The target was a cystatin-B-like protein from the mudskipper Boleophthalmus pectinirostris: MGASVTTPHEITPLQFADEEVKTMCYSVKGQVEQKTGQKYDTFEAKSFKTQDLDHGTSYFITVQVGANEHVDMYVIKELSGQLIVQGVQEFKEPQS

The starting design was a minibinder of 92 residues: QPPLEETFYEIFGEISEFRGARGYRAALRFAREELRRILAAAPPVIPADVRDALRELDRLPDDAADDSKEAFQALNQILFQALRRVERRLAQ

A model of the two together, with the target as the first chain:
Amino acid sequence: MGASVTTPHEITPLQFADEEVKTMCYSVKGQVEQKTGQKYDTFEAKSFKTQDLDHGTSYFITVQVGANEHVDMYVIKELSGQLIVQGVQEFKEPQS
Amino acid sequence: QPPLEETFYEIFGEISEFRGARGYRAALRFAREELRRILAAAPPVIPADVRDALRELDRLPDDAADDSKEAFQALNQILFQALRRVERRLAQ
Repeated sequence: MGASVTTPHEITPLQFADEEVKTMCYSVKGQVEQKTGQKYDTFEAKSFKTQDLDHGTSYFITVQVGANEHVDMYVIKELSGQLIVQGVQEFKEPQS
Repeated sequence: QPPLEETFYEIFGEISEFRGARGYRAALRFAREELRRILAAAPPVIPADVRDALRELDRLPDDAADDSKEAFQALNQILFQALRRVERRLAQ
């Protein structure tokens, strides 16, 4: 059904977060905190992938929130520029 | 057979187009069908997270408005949780 677009929603390779993605990450921090029920003192985008859509761009971002803690988030940037968090998943890694 | 991660990213791309076109109910039906296809084709080691995601999709309301951003967010959250758990488990 969605296969009618020219690109089958290719996902980019993993990229290091740049200043744009870091700024985007900070701007949705409140949405993420609302979904997780947590307040984060550290909220630093580390890496991301993107998908181009007909009506915007999907961002899949890994955010460091503690020394051994990450939050992965799925954000859609609409054509308007509005950022909407679609999903959040928290991870806690054991201390190596 | 594509890697499971790529299948999920294709699903997310497809669902994002449903919001402006075919609506939430079609997107939910599509998501269920795709997860069932994954489970039917998967080797015995496929993560339980896909089965759990399908169970959670079955709990979503069928009657949310087709343009409901909240319903799409709930759908995407279930699928994204599954993707991330699968990817991180496979990377370990």

The site lay mainly on the target's β-strands, where Leu53, Phe60 and Tyr74 offered a nonpolar surface among charged residues such as Lys49, Asp72 and Glu78. The binder met it with helix 1, the following loop and helix 4, whose Phe80 lay across target Phe60, Tyr74 and their neighbours. All structures and outcomes here were computed, and none reflects a measured affinity. The starting design served as the first running best.

## Trial 1

Tyr9Glu + Arg84Ser had a negative predicted effect. In helix 1, binder Tyr9 had rested against target Ile11 and Phe60 and made a backbone hydrogen bond to Gln51. Glutamate kept only the Ile11 contact, while adding a salt bridge to target Lys49. In helix 4, serine gave up arginine's salt bridge to target Asp72. The new charge pair apparently could not repay these losses.

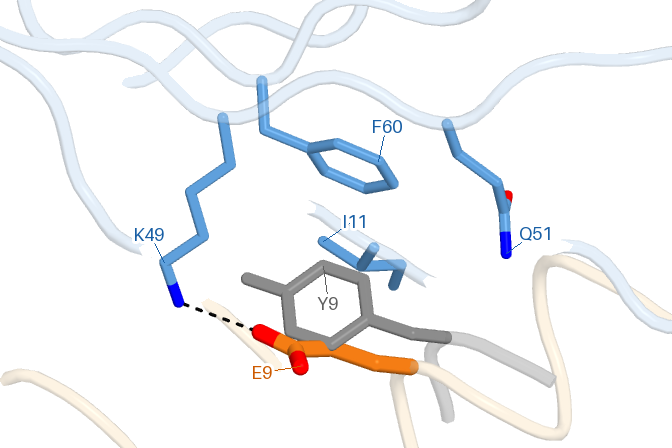
Tyr9Glu is shown with the old side chain in gray, the new one in orange, and target Ile11, Lys49, Gln51 and Phe60 in blue. In every panel, a dashed line is a polar contact in that particular model; the text goes by what most predictions agree on, which may be fewer bonds.

## Trial 2

The predicted effect of Phe12Thr + Arg19Glu was strongly negative. Binder Phe12, in helix 1, had touched both target Phe60 and Tyr74, whereas the shorter threonine reached only Tyr74. Reversing the charge of binder Arg19, in the loop, removed its salt bridge to target Glu78. Either loss could have contributed.

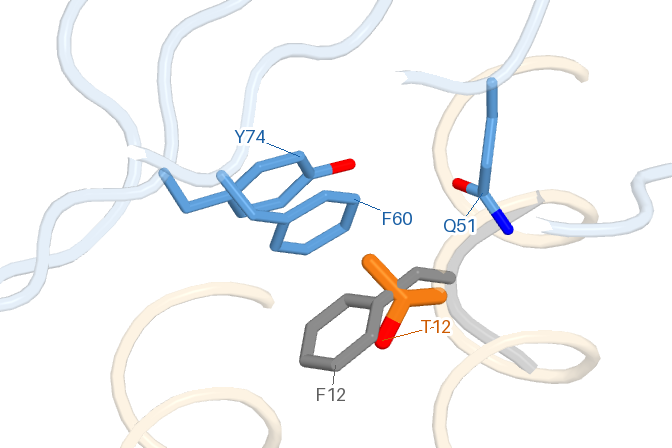
Phe12Thr is shown beside target Gln51, Phe60 and Tyr74.

## Trial 3

With Glu14Asp + Gln77Ala, the predicted effect was strongly negative, and the binder could no longer be placed reliably. In helix 4, binder Gln77 had lain against target Gly87 and hydrogen-bonded to the backbone of Val88, a bond that alanine's methyl group cannot make. Binder Glu14, in helix 1, had only grazed the target, but its part could not be excluded.

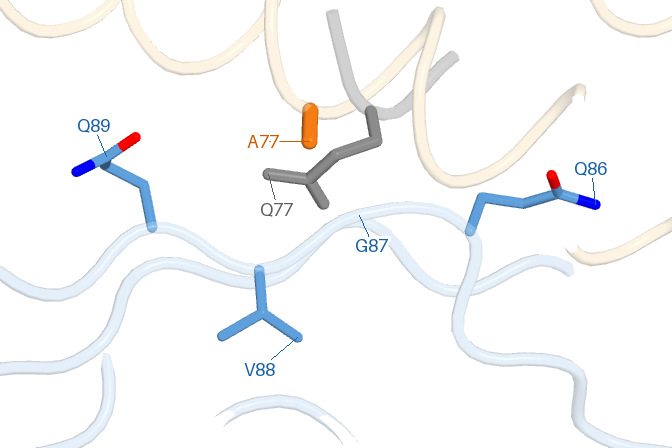
Gln77Ala is shown with target Gln86, Gly87, Val88 and Gln89.

## Trial 4

Tyr9Phe + Glu17Lys gave a negative predicted effect. Phenylalanine preserved the tyrosine's contacts, and lysine, farther along helix 1, kept the hydrogen bond to target His9 while removing a negative charge near target Asp54. Binder Glu5 even gained a salt bridge to target Lys49. The contacts did not explain the decline.

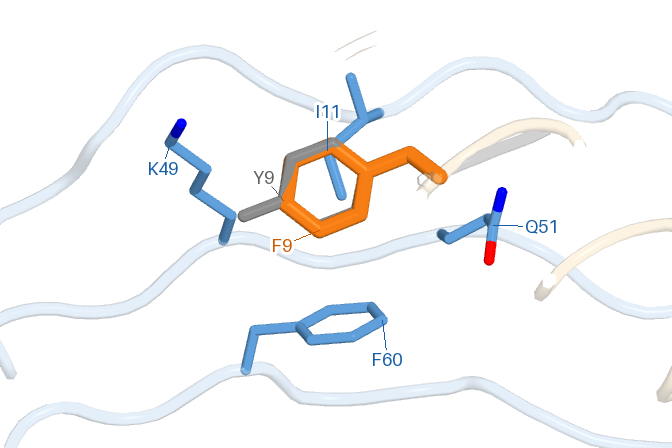
Tyr9Phe appears among target Ile11, Lys49, Gln51 and Phe60.

## Trial 5

For Gly13Phe + Asn76Met, the predicted effect was negative. The new ring in helix 1 reached target His9 and Leu53, but binder Glu17 lost its packing against His9. In helix 4, methionine still touched target Tyr74 but lacked asparagine's hydrogen bond to target Gln86. Added nonpolar contact, including that of binder Leu83 with target Phe60, seemed a poor exchange for the original fit.

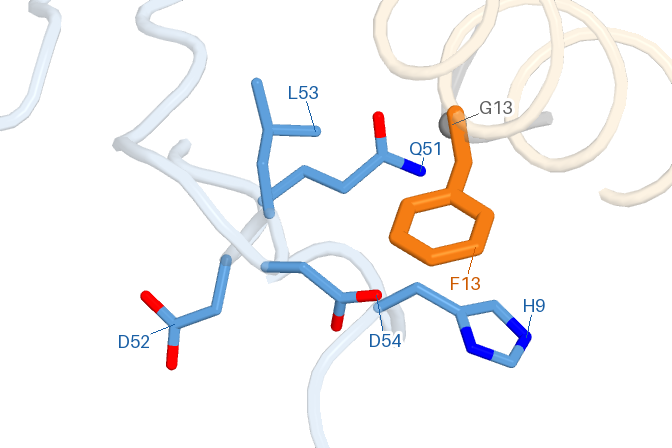
Gly13Phe is drawn with target His9 and the stretch from Gln51 to Asp54.

## Trial 6

Tyr9Asn + Ser16Ile was strongly negative in its predicted effect. Isoleucine, in helix 1, kept serine's contact with target Leu53 and reached Ile76, but the backbone hydrogen bond to His55 disappeared. Meanwhile, neither binder Asn9 nor the unedited Phe12 lay against target Phe60. Helix 1 had thus lost its aromatic cover of that ring, a plausible source of the decline.

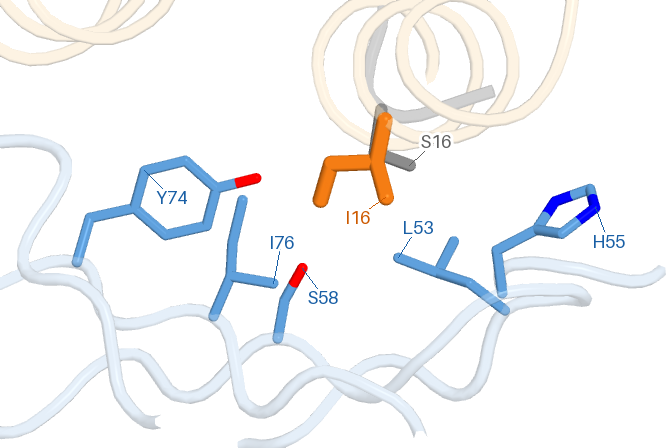
Ser16Ile is shown near target Leu53, His55, Ser58, Tyr74 and Ile76.

## Trial 7

Glu70Gly + Gln73Glu had an essentially neutral predicted effect and was not carried forward. Both positions lay in helix 4. Binder position 70 made no lasting contact before or after, and position 73 only brushed target Ile84, Val85 and Gln86, adding Lys35 as glutamate. There was probably little interaction to lose.

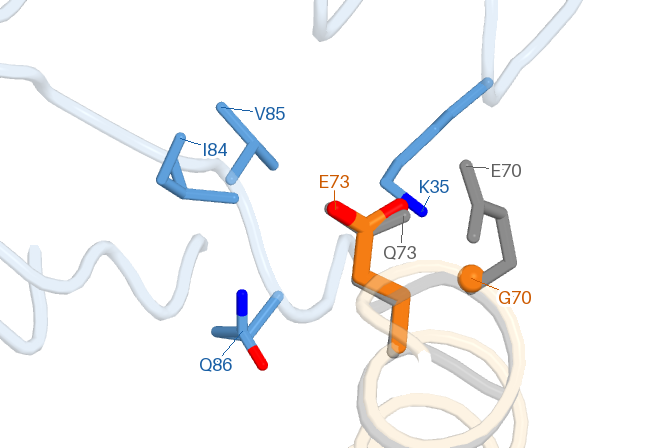
Gln73Glu and Glu70Gly are shown with target Lys35, Ile84, Val85 and Gln86.

## Trial 8

The pair Arg19Gln + Asn76Lys produced a negative predicted effect. Lysine retained asparagine's contacts with target Tyr74 and Gln86, including the hydrogen bond. Glutamine, being uncharged, lost the loop's salt bridge to target Glu78. Together with trial 2, this suggested that the bridge mattered, although neither trial isolated it.

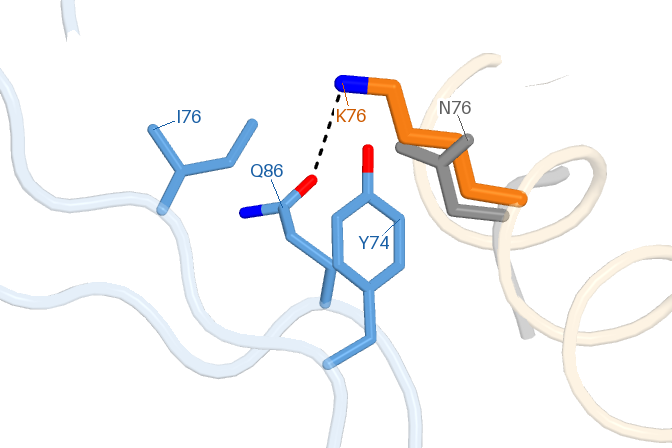
Asn76Lys appears beside target Tyr74, Ile76 and Gln86.

## Trial 9

The predicted effect of Glu10Arg + Arg22Lys was about neutral, so the running best stood. Binder position 10, in helix 1, skimmed the target with either charge. Lysine in the loop lost arginine's contact with target Met1, and the salt bridge from binder Glu87 to target Lys49 also lapsed. Neither interaction seemed essential here.

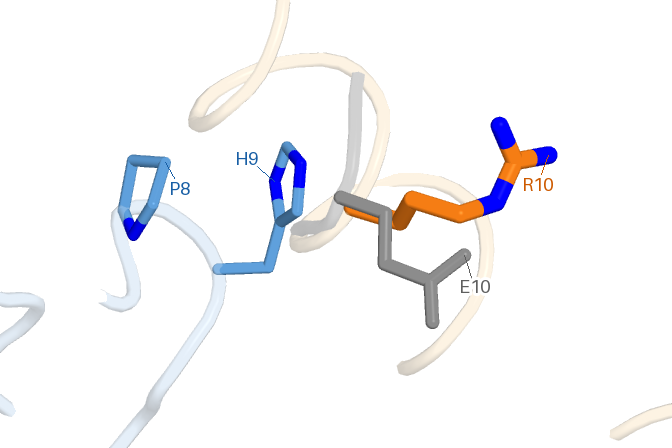
Glu10Arg is drawn with target Pro8 and His9.

## Trial 10

Ser16Tyr + Arg22Tyr had a large negative predicted effect. The original residues had touched target Leu53 and Met1, respectively, but neither tyrosine found a lasting partner. The binder shifted, and its Glu87 and Arg88 lost their salt bridges to target Lys49 and Asp72. As in trial 6, a bulky side chain may have fitted poorly at binder position 16.

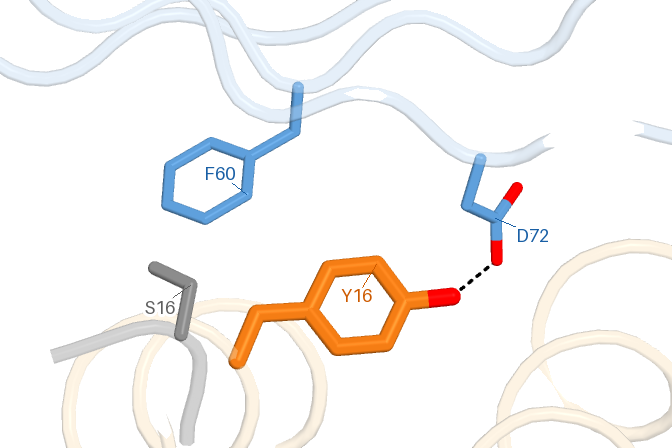
Ser16Tyr is shown with target Phe60 and Asp72, with the old binder superimposed on the new pose.

## Trial 11

For Glu14Ser + Arg22Leu, the predicted effect was strongly negative, and no dependable binding arrangement emerged. Binder Glu14 had only grazed target Met1 and His9, while binder Arg22 had leaned on Met1. Such modest contacts did not explain so large a change. However, both replacements of Glu14 had now accompanied an uncertain placement, and only the positively charged lysine had been tolerated in place of Arg22.

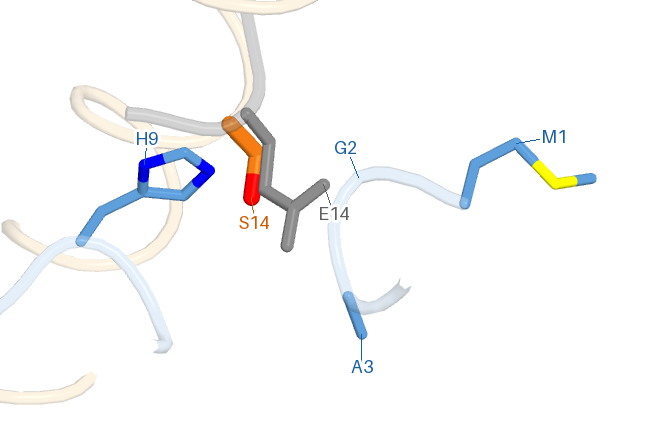
Glu14Ser is shown near target Met1, Gly2, Ala3 and His9, with the variant superimposed on the earlier design's pose.

## Trial 12

Combining Asn76Lys + Glu87Leu gave a strongly negative predicted effect. Lysine kept the hydrogen bond to target Gln86 but, unlike in trial 8, lost contact with Tyr74. Leucine, later in helix 4, could not keep the salt bridge to target Lys49, although binder Glu5 took over that partner. Since the same bridge had lapsed harmlessly in trial 9, its loss alone seemed an insufficient explanation.

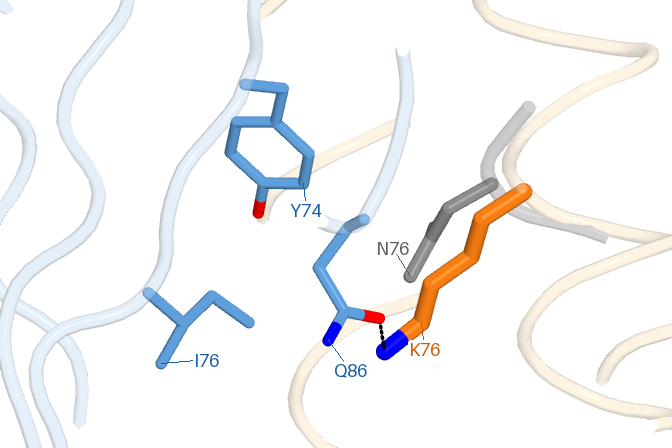
Asn76Lys is shown with target Tyr74, Ile76 and Gln86.

## Trial 13

Gln81Ser + Arg88His had a positive predicted effect, and both helix 4 edits entered the running best. Serine hydrogen-bonded to target Gln89, which the longer glutamine had scarcely touched. Histidine stayed against target Phe91 but gave up arginine's salt bridges to Asp72 and Glu93. Elsewhere, binder Gln73 settled against target Ile84, and binder Glu5 replaced Glu87 as the partner of target Lys49. The shorter side chains may have let helix 4 seat better, though neither edit could be credited alone.

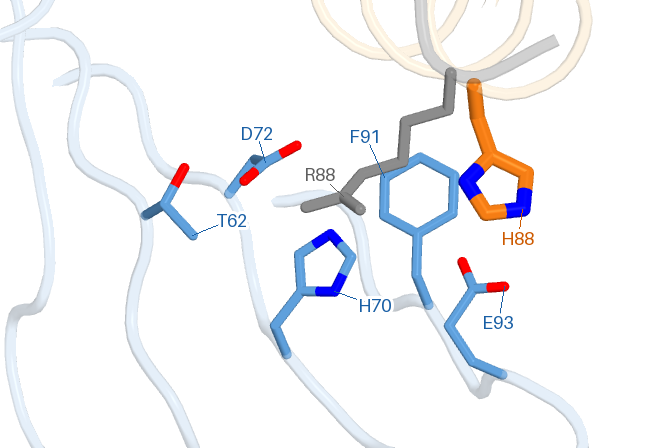
Arg88His appears with target Thr62, His70, Asp72, Phe91 and Glu93.

## Trial 14

Against the new running best, the predicted effect of Glu17Trp + Gln73Glu was negative. Tryptophan lay against target Asp54 and His55 but abandoned the hydrogen bond to His9. Binder Gln73 had by now engaged target Ile84 and hydrogen-bonded to the backbone of Val85, whereas glutamate only brushed them. Binder Arg19 and Lys69 also lost their salt bridges to target Glu78. Gln73Glu, tolerated in trial 7, may have cost more once the glutamine had interactions to lose.

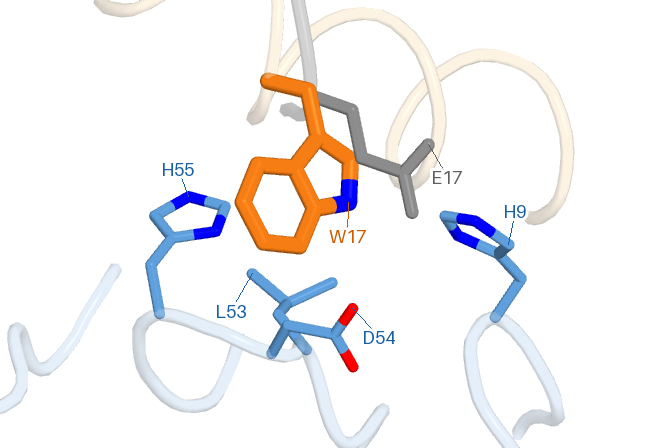
Glu17Trp is drawn beside target His9, Leu53, Asp54 and His55.

## Trial 15

Gly13Leu + Asn76Gly brought a large negative predicted effect. Leucine gained contact with target Gln51, but nearby binder Glu17 lost its hydrogen bond to target His9, recalling the disturbance in trial 5. Glycine removed asparagine's contact with target Tyr74 and its hydrogen bond to Gln86, and may also have loosened helix 4. The salt bridges to target Glu78 disappeared as well, with binder Arg19 bonding to target Gln86 instead.

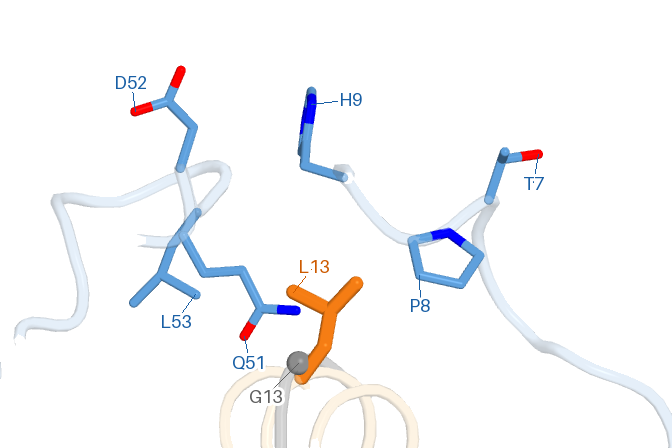
Gly13Leu is shown with target Thr7 to His9 and Gln51 to Leu53.

## Trial 16

With Phe12His + Arg84Lys, the predicted effect was roughly neutral, and neither edit was kept. Histidine still touched both target Phe60 and Tyr74, unlike the threonine of trial 2, which suggested that a flat ring suited this position. Lysine lost the salt bridge to target Asp72 but remained against Asp72, Gln89 and Phe91, preserving a long, positively charged side chain that the serine of trial 1 had lacked.

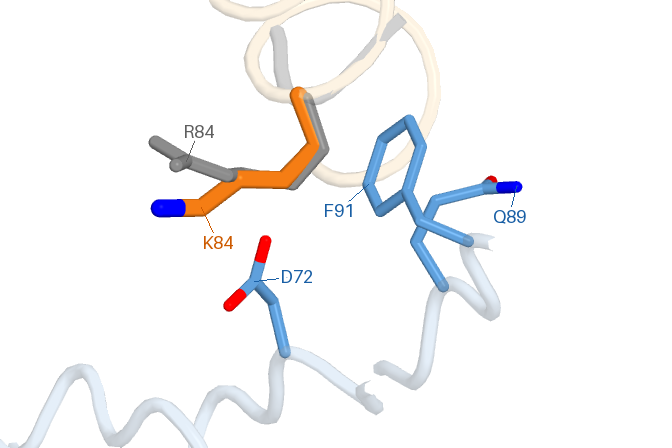
Arg84Lys appears beside target Asp72, Gln89 and Phe91.

## Trial 17

The predicted effect of Glu10Arg + Leu75Ile was positive, and the variant became the running best. Binder position 10 only grazed target Gln51 before and after, and position 75, in helix 4, had no lasting target contact, so the contacts did not explain the gain. A change in overall charge or in the binder's internal packing was possible. Glu10Arg had also appeared in neutral trial 9, but with a different partner and background, so the comparison did not isolate Leu75Ile.

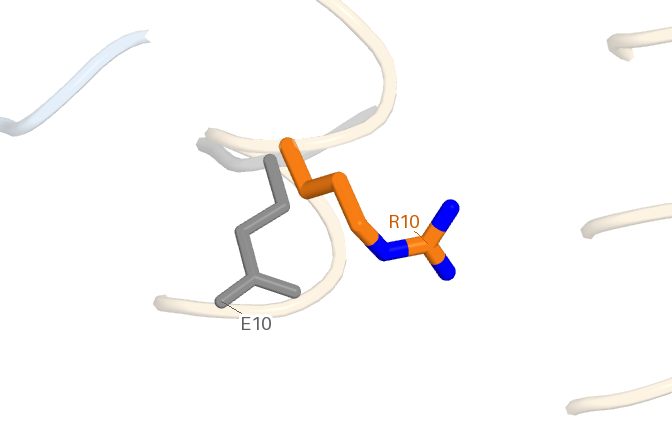
Glu10Arg is shown with no target residue close enough to be drawn.

## The resulting design

The overall best carried Glu10Arg + Leu75Ile + Gln81Ser + Arg88His: QPPLEETFYRIFGEISEFRGARGYRAALRFAREELRRILAAAPPVIPADVRDALRELDRLPDDAADDSKEAFQAINQILFSALRRVEHRLAQ

Relative to the starting design, the predicted effect was strongly positive, and the interface was modelled with confidence. Helix 4 followed the target from Gln82 to Phe91, with binder Lys69 and Arg85 now contributing hydrogen bonds to target Gln82 and Gln89, respectively.

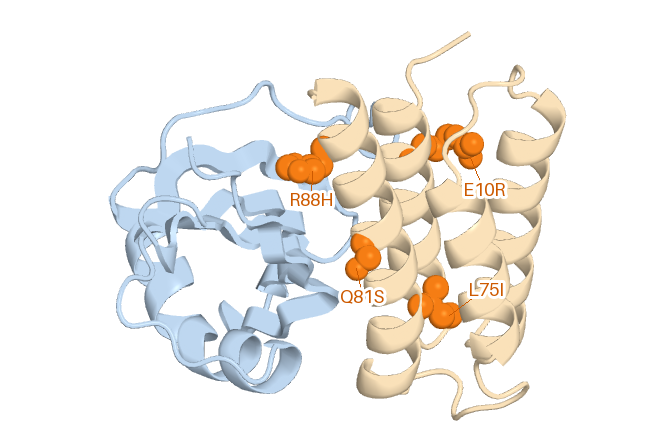
The whole final complex is shown with the target in pale blue, the binder in pale orange, and the side chains that differ from the start as orange spheres.

## What the target wanted

The predictions favored rings over the target's nonpolar surface: binder Tyr9 against target Ile11 and Phe60, and phenylalanine or histidine at binder position 12 against target Phe60 and Tyr74. Binder Phe80 shared that surface but was never edited. Along helix 4, they favored neutral hydrogen-bonding residues, namely Gln73, Asn76, Gln77 and Ser81, followed by a long positive side chain at position 84 near target Asp72 and histidine at 88 against target Phe91. Around these, binder Glu5 paired with target Lys49, binder Glu17 with target His9, and binder Arg19 and Lys69 with target Glu78.

The predictions disfavored variants that added bulk at binder positions 13 or 16, removed the rings at 9 or 12, removed the positive charge at 19 or 22, or replaced Glu14, Glu17, Asn76 or Gln77. Because edits came in pairs, these preferences remained inferences. Overall, the favored designs kept their aromatic contacts and polar pairings together, while larger nonpolar side chains that displaced hydrogen bonds accompanied weaker predicted binding.